Nanobody variants against a DUF937 domain-containing protein

A phenylalanine on a helix offers its aromatic ring at the heart of this site, with aliphatic side chains nearby and polar and acidic groups around them. The target is a DUF937 domain-containing protein from Saprospirales, possibly a single domain of it, and the binder is a nanobody. All structures and binding effects here are computed, and none has been tested by experiment.

Target sequence: MDNIFNLIQQQLTPDVIATLSKQIRSDEATTATAAQGAISAIVGALSKESANPAKASSLLGALDRDHDGSILNDVVGLLSGSSSAANSRSNNGLGILEHLLGGNTNNIVAMLSQGTGLDFLKSGKLLQLLAPIVMGSLGKAKTQNVVNQNNVFDFLSGSVKQAAGERKELSMIEKILDSDGDGSVMDDVAGMGMKFLGGLLRR

Starting nanobody: QLQLVESGGGLVQAGGSLRLSCTASGSYSLIGWFRQGPGKEREFVAYITTSGGYTYYADSVKGRFTISRDNAKNTLYLQMNSLKSEDTAVYYCAAIRPGNPADPVWGKGTRVTVSS

In silico complex, binder last:
């Protein structure tokens, strides 16, 4: 399957989930659920980014430069800081999030917290830890000729469309990313979000 | 550079009320309260969005505590009612800056002691 979510799931082994759980100090079940929401947020942002041809070109350049997929060779070591890759540019979770989410970072963090029960600091940390893994997975797809300049938007948007039935949070993420980053969008999300995110992610 | 200063802690009897303040010097995306009781790990209490449109509370304080903001003073409040001995803790204000969700800024804390 050429879906980016499937590629990322290959990296979320039980050991990776346990390591994430330790880093954010939450139980593994909550961590696993929140990781799916965080992945949806980052993939949704990548899909939106790739819809603009200039931004898609910049994304592909960043993948060639910083995210060739090699960071995925030891994800547990990466997350725990025991790998040499942990100090590389490809492990720049904060820089990746600033680029992709920008002023929407606060609302994405709030959505994850509300949908999973994590506090907003743990949700922010989880986003930071997962961003390089998502970028590394996309970079690997590019190295394997699954993704190129001609298809990156179709690949990412197709992945989002395929996942939309299972990942109900993707529509909320799109609303947040289309907003101007103020808290008013969160009133709409909060009216739906506790039942929607908590029930669906926990079900 | 964002700095956070808490105030308003003190000694209060069970069933009583206390209001904490946190004054911020700088910009943030999310801000909230955490607390650390004796011998315990720091735990989340409440947060509020920058617009003040959305609030979220830990189950242990829901219905008793109210978080609010005064944008003109860049000050966060925590109104604590119906206080219990288990609310005894150092209360911390914490915030994340735009684009920096995993790099929180913490205040120094203010101590609340609830006596029986």
């Amino acid at each position: 399957m050429d879906n980016i979510f499937n590629l990322i799931q290959q990296q979320l082994t039980p050991d990776v989930i346990a390591t994430l759980s330790k880093q954010i100090r939450s139980d593994e079940a909550t961590t696993a659920t929140a990781a799916q929401g965080a992945i949806s947020a980052i993939v949704g942002a990548l899909s939106k980014e790739s819809a603009n041809p200039a931004k898609a070109s910049s994304l592909l350049g960043a993948l060639d430069r910083d995210h060739d997929g090699s960071i995925l060779n030891d994800v547990v070591g990466l997350l725990s800081g025991s790998s040499s890759a942990a100090n590389s540019r490809s492990n720049n979770g904060l820089g990746i999030l600033e680029h992709l989410l920008g002023g929407n970072t606060n609302n994405i963090v709030a959505m994850l917290s509300q949908g999973t029960g994590l506090d907003f600091l743990k949700s922010g940390k989880l986003l930071q830890l997962l961003a390089p893994i998502v970028m590394g997975s996309l970079g690997k797809a590019k190295t394997q000729n699954v993704v190129n300049q001609n298809n990156v938007f179709d690949f990412l948007s197709g992945s989002v469309k395929q996942a939309a039935g299972e990942r109900k949070e993707l529509s909320m993420i799109e609303k947040i990313l289309d907003s101007d980053g103020d808290g008013s969008v969160m009133d709409d999300v909060a009216g739906m979000g506790m039942k929607f995110l908590g029930g669906l992610l926990r079900r | 550079q964002l700095q956070l200063v808490e105030s308003g802690g003190g000694l209060v009897q069970a069933g009583g009320s206390l209001r904490l303040s946190c004054t911020a010097s700088g910009s943030y995306s999310l801000i909230g309260w955490f607390r650390q009781g004796p011998g315990k790990e720091r735990e989340f209490v409440a947060y509020i969005t920058t617009s003040g449109g959305y609030t979220y509370y830990a189950d242990s304080v829901k219905g008793r505590f109210t978080i609010s903001r005064d944008n003109a003073k860049n000050t966060l409040y925590l109104q604590m009612n119906s206080l219990k001995s288990e609310d005894t803790a150092v209360y911390y204000c914490a915030a994340i800056r735009p684009g920096n969700p995993a790099d929180p800024v913490w205040g120094k804390g203010t101590r609340v002691t609830v006596s029986s």

Numbering runs sequentially along each chain and follows no antibody scheme. In the starting model, binder residues L30, F34, F44, Y47 and I96 gather around the phenylalanine, target F120, while binder F34, P104 and W106 meet target L121. Each variant is made from the best design so far and compared with it.

1. What happens with P to D at position 101, in the binder's CDR3 loop? Prediction: The modelled interaction gets much weaker. The proline rests against target L97, T105 and G124, whereas the aspartate variant cannot be placed reliably on the target. A likely reason is the cost of burying a charge in a largely nonpolar patch. The starting design stays.

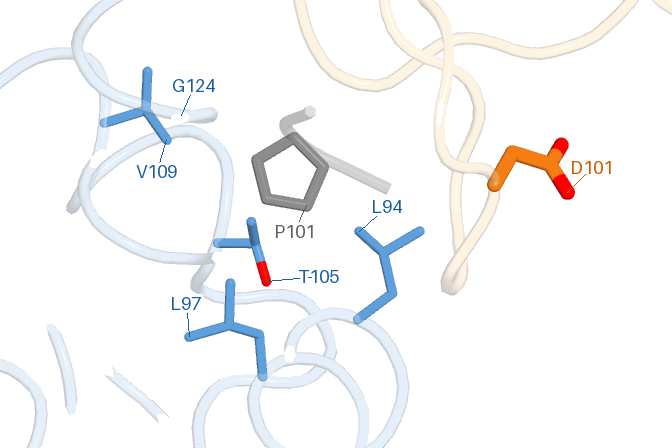
P to D at position 101, overlaid on the earlier pose, with the old side chain gray, the new one orange, and target L94, L97, T105, V109 and G124 blue. Each close-up shows one of several predicted models, with close polar atoms joined by dashes; the text goes by what most predictions agree on, which may be fewer bonds.

2. How does the binder respond to S to Y at position 51, in CDR2, with G to M at position 99, in CDR3? Prediction: It is less likely to bind, by the model. Binder S51 lies against target G183, and binder G99 grazes target L94, E98, G102 and T105. With both enlarged, no dependable binding arrangement emerges. Crowding at either position could be responsible, and neither mutation is kept.

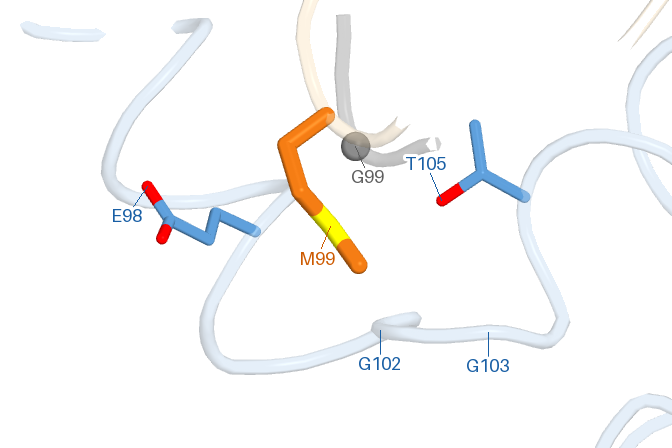
G to M at position 99, with target E98, G102, G103 and T105.

3. What follows from G to R at position 53, in CDR2, and A to V at position 102, in CDR3? Prediction: The modelled interaction gets stronger. Valine keeps alanine's contact with target Q128 and also reaches target L94 and G124, while arginine, like glycine, only brushes target D187. Binder Y47 gains a hydrogen bond to target Q114, and binder Y54 trades target Q114 for D187. Binder S51 and I96 lose their packing against target G183 and V109, respectively. Valine's extra nonpolar surface is a plausible benefit, though this variant cannot separate the mutations. Both carry forward.

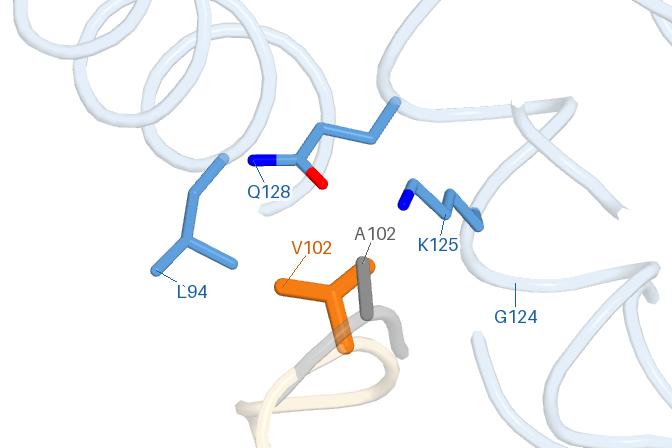
A to V at position 102, with target L94, G124, K125 and Q128.

4. What does G to A at position 32, at the end of CDR1, do? Prediction: This variant is inferior by the score. Glycine lightly touches target F120, but alanine makes no lasting contact. Binder L30 comes away from target V109 and F120, and binder S29 from target N106. New contacts, including hydrogen bonds to target Q114 and G102, do not make up the difference. The added methyl group may disturb its neighbors' fit, and glycine stays.

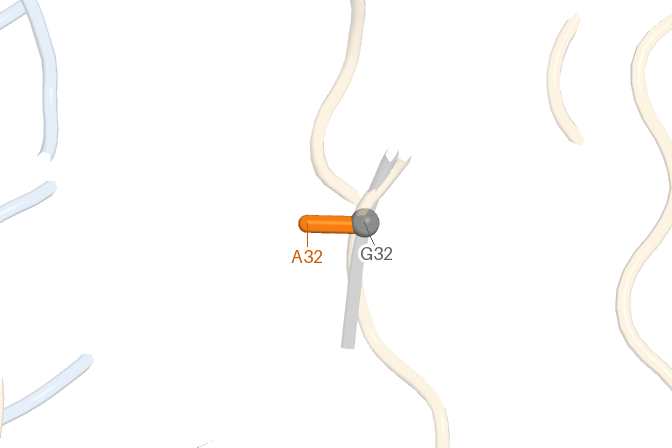
G to A at position 32, with the earlier binder overlaid on the new pose and no target residue near enough to draw.

5. What about S to R at position 29, in CDR1, with R to S at position 53? Prediction: The modelled interaction weakens. Binder S29 fits against target N106, which the longer arginine only skims. Position 53 remains at the fringe of target D187, but binder Y54 loses its packing there, and binder Y47 loses its hydrogen bond to target Q114. These losses may explain the decline, and the pair is dropped.

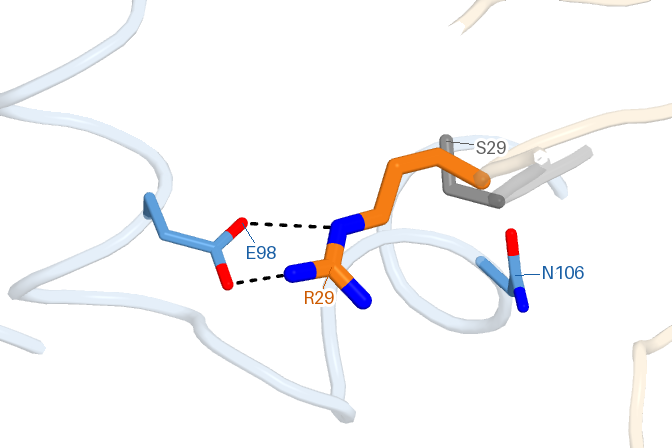
S to R at position 29, with the earlier binder overlaid on the new pose, beside target E98 and N106.

6. How do Y to T at position 56, on the strand leaving the CDR2 loop, and P to I at position 101 fare? Prediction: The variant is about level by the score. Tyrosine lies against target G117 and hydrogen-bonds to its backbone, whereas threonine merely grazes target Q114. Binder Y47 also loses its bond to that glutamine. Isoleucine, however, extends proline's contact with target T105 to L97, V109 and G124. Gains and losses may cancel, and the best design so far is unchanged.

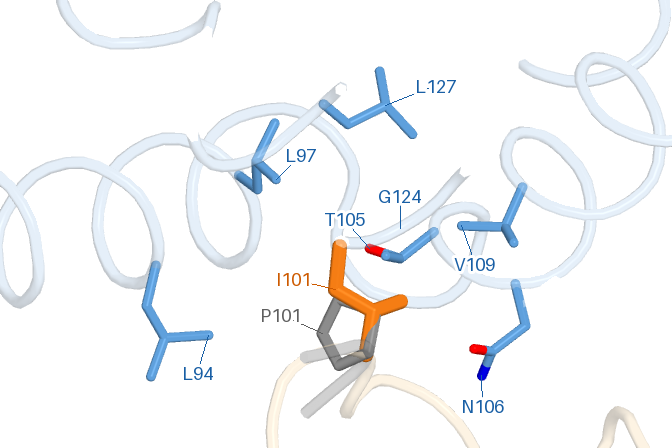
P to I at position 101, with target residues including L97, T105, V109 and G124.

7. What is the effect of Y to P at position 54, in CDR2? Prediction: Binding is about as likely as before, by the model. Tyrosine leans on target D187 and A190, while proline meets target M186 instead, and binder Y47 loses its hydrogen bond to target Q114. One packing contact seems able to replace another, so this design does not appear to need the aromatic ring. Tyrosine is retained.

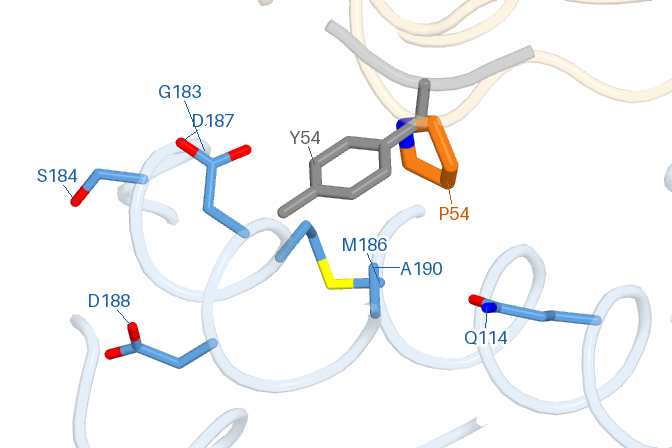
Y to P at position 54, with target residues including Q114, M186, D187 and A190.

8. What comes of L to G at position 30, in CDR1, with Y to M at position 54? Prediction: The variant is far less likely to bind, by the model. Leucine covers target N106, V109 and F120, and tyrosine meets target D187 and A190. After the mutations, the binder has no convincing placement. Since position 54 tolerates proline, removing the leucine side chain is the likelier cause, although it is not tested alone. Neither mutation is kept.

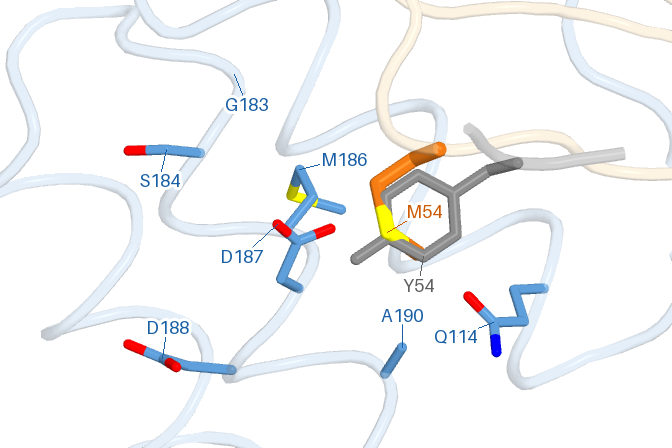
Y to M at position 54, with target residues including Q114, M186, D187 and A190.

9. How does CDR1 take S to L at position 29 and I to N at position 31? Prediction: The modelled interaction gets weaker. Serine contacts target N106 and isoleucine just reaches target F120, but neither replacement holds a steady contact. The binder shifts, with its L30 leaving target V109 and F120 and its F34 leaving target D119. Fresh packing by binder F44 and P101 apparently fails to compensate. Binder I31 may help support the loop, and both original residues stay.

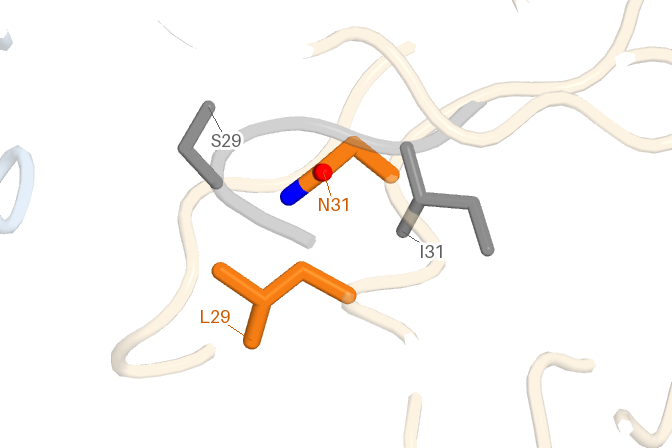
S to L at position 29 and I to N at position 31, with the earlier binder overlaid on the new pose and no target residue near enough to draw.

10. What happens with P to V at position 104, late in CDR3? Prediction: The result is far inferior by the score. Proline sits against target L121, and with valine the model finds no reliable pose. Both residues are nonpolar and similar in size, which suggests that proline's ring shape or its restraint on the backbone matters. Proline stays.

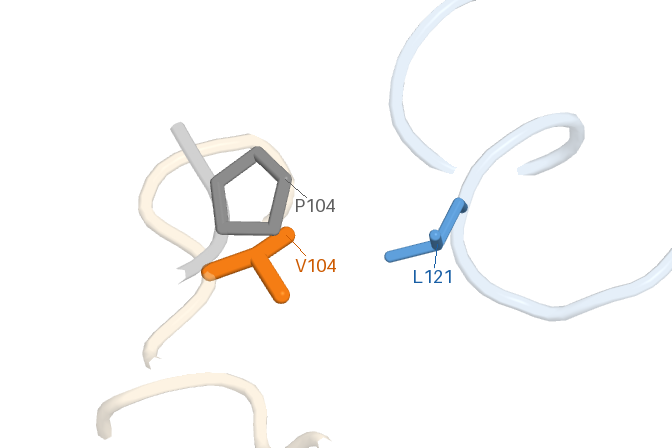
P to V at position 104, with target L121.

11. What does G to D at position 32 do? Prediction: Binding becomes less likely, by the model. Aspartate presses against target F120, which glycine hardly reaches, but binder Y47 loses its contact with that ring. A carboxylate is probably a poor partner here, especially near target D119. Since alanine also fares worse, limited room may be the shared problem. Glycine is retained.

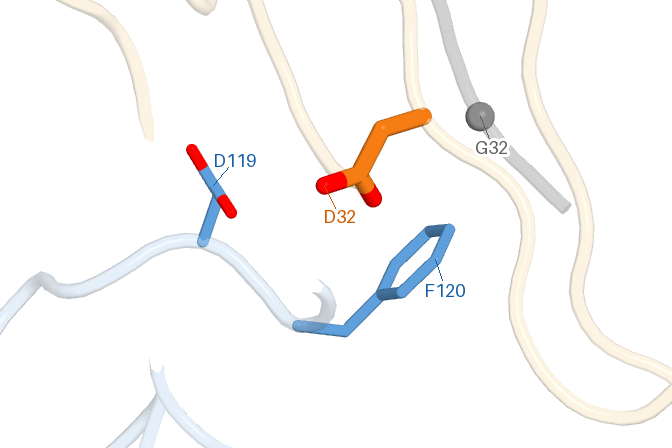
G to D at position 32, with target D119 and F120.

12. What follows from L to I at position 30 and Y to K at position 56? Prediction: This variant is superior by the score. Isoleucine keeps leucine's contact with target F120 and exchanges target N106 and V109 for A110. Lysine gives up tyrosine's contacts with target G117 and hydrogen-bonds to the backbone of target S113, T116 and L118. Carbonyl oxygens exposed where a helix ends generally suit lysine's positive tip. That may be the benefit here, though each mutation's share is unknown. Both carry forward.

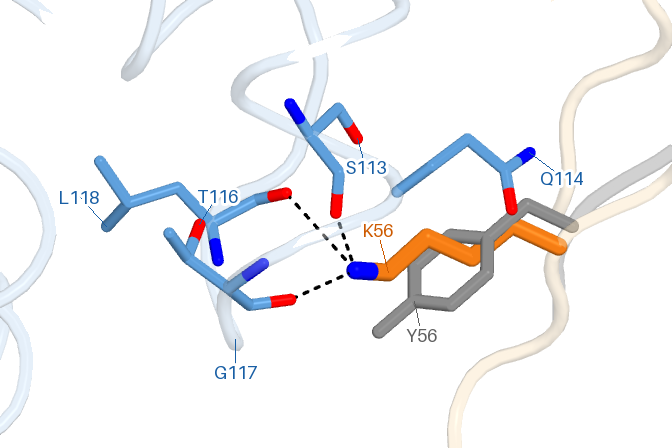
Y to K at position 56, with target S113, Q114, T116, G117 and L118.

13. How do G to D at position 32 and P to A at position 101 fare together? Prediction: The modelled interaction becomes much weaker. Beforehand, glycine skims target F120 and proline rests on target T105. Afterward, no trustworthy pose remains to inspect. Aspartate is unfavorable alone in variant 11, and alanine may add to the cost by loosening CDR3 or offering less surface. Neither is adopted.

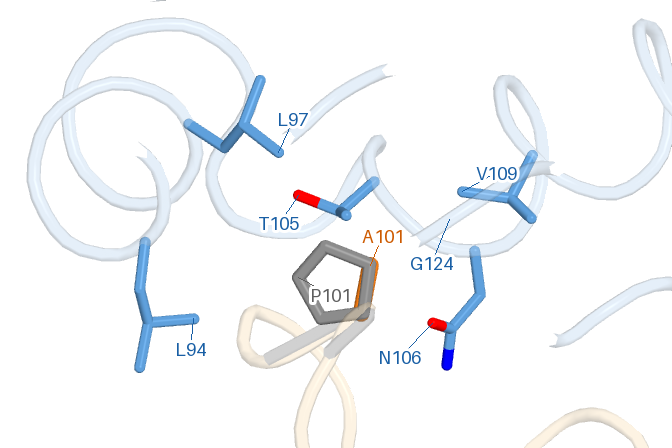
P to A at position 101, with target residues including L97, T105, V109 and G124.

14. What is the effect of R to G at position 53, which restores the starting residue? Prediction: The nanobody is more likely to bind, by the model. In the best design so far, arginine lies against target D187 and forms a salt bridge with it, while glycine makes no steady contact. The contacts do not explain the gain. The mutation carries forward.

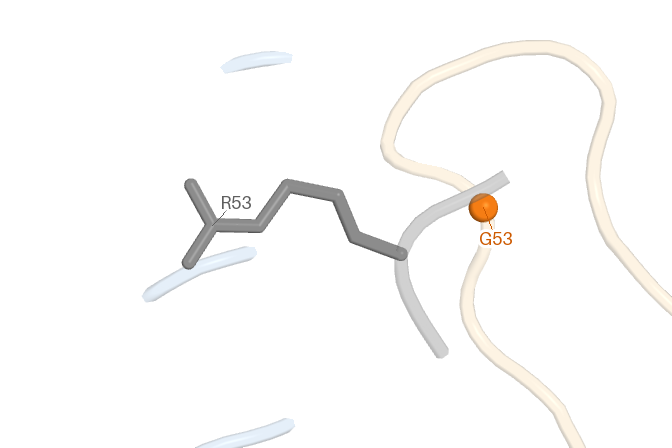
R to G at position 53, with the earlier binder overlaid on the new pose and no target residue near enough to draw.

15. How does CDR3 take I to D at position 96 and N to W at position 100? Prediction: By the score, the variant is far inferior. Isoleucine sits against target F120, whereas aspartate only brushes target F120 and N106. Tryptophan keeps asparagine's contact with target L94. The binder shifts, its I30 leaves target A110, and its Y54 loses its hydrogen bonds to target D187. A charge in the nonpolar center is a likely cause, but tryptophan's bulk may contribute. Both mutations are dropped.

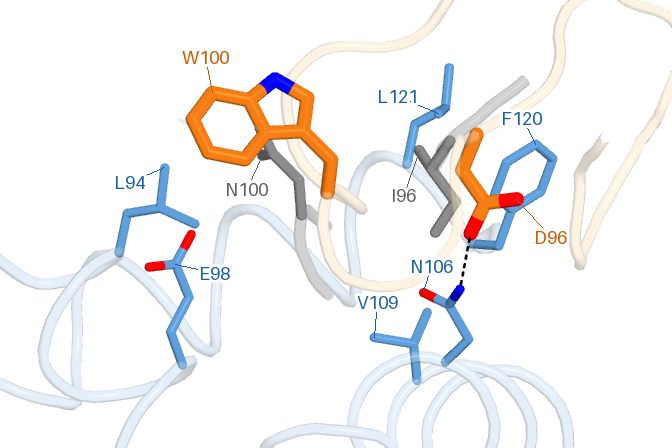
I to D at position 96 and N to W at position 100, with target L94, E98, N106, V109, F120 and L121.

16. What comes of S to G at position 51 with K to Y at position 56? Prediction: The modelled interaction gets weaker. Glycine loses serine's contact with target G183, and tyrosine rests on target Q114 without lysine's bonds to the target backbone. Packing rearranges around target N106 and A110, while binder Y47 and Y54 lose hydrogen bonds to target Q114 and the D187 backbone, respectively. This fits a useful role for lysine, though position 51 may also matter. Neither mutation is kept.

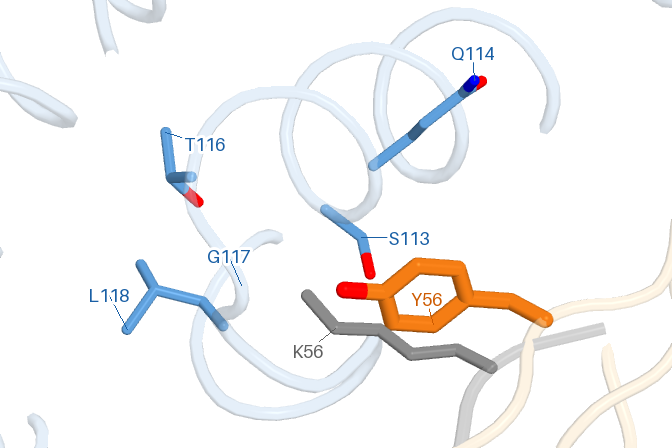
K to Y at position 56, with target S113, Q114, T116, G117 and L118.

The best design overall is variant 14. It differs from the start by L to I at position 30, Y to K at position 56 and A to V at position 102. Its modelled interaction is far stronger than that of the starting nanobody, and its interface is predicted with confidence.

Final nanobody: QLQLVESGGGLVQAGGSLRLSCTASGSYSIIGWFRQGPGKEREFVAYITTSGGYTKYADSVKGRFTISRDNAKNTLYLQMNSLKSEDTAVYYCAAIRPGNPVDPVWGKGTRVTVSS

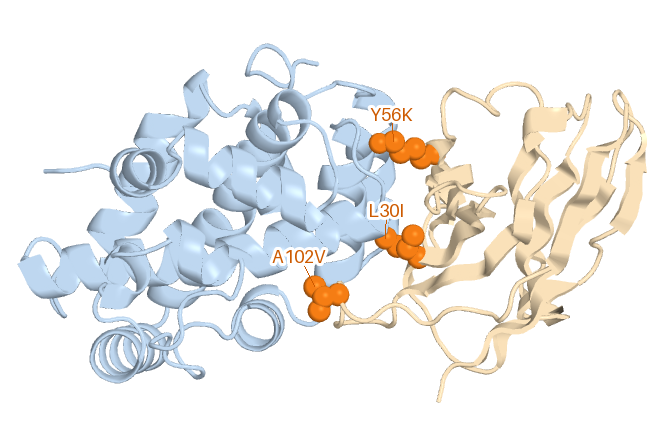
The whole final complex, with the target pale blue, the binder pale orange and the side chains that differ from the start as orange spheres.

The predictions favor a binder that covers target F120 and L121 with nonpolar and aromatic side chains. Binder I30, F34, Y47 and I96 surround the phenylalanine, while binder F34, P104 and W106 cover the leucine. Single mutations support keeping glycine at position 32 and proline at position 104. In CDR3, a nonpolar residue such as proline or isoleucine appears to suit position 101, and valine at position 102 reaches target L94 and Q128, although its benefit is never isolated.

Around this center, the predictions favor well-placed hydrogen bonds: binder K56 to the backbone of target S113, T116 and L118, binder Y47 to target S113 and Q114, and binder S29 to target N106. Binder Y54 bonds to target D187, though proline is tolerated there in an earlier design, and glycine is preferred to arginine at position 53 despite the lost salt bridge. The predictions argue against aspartate at binder positions 32 and 101. With less certainty, because the mutations come in pairs, they also disfavor aspartate at position 96, removing the side chain at position 30, and adding bulk at positions 29, 51 and 99.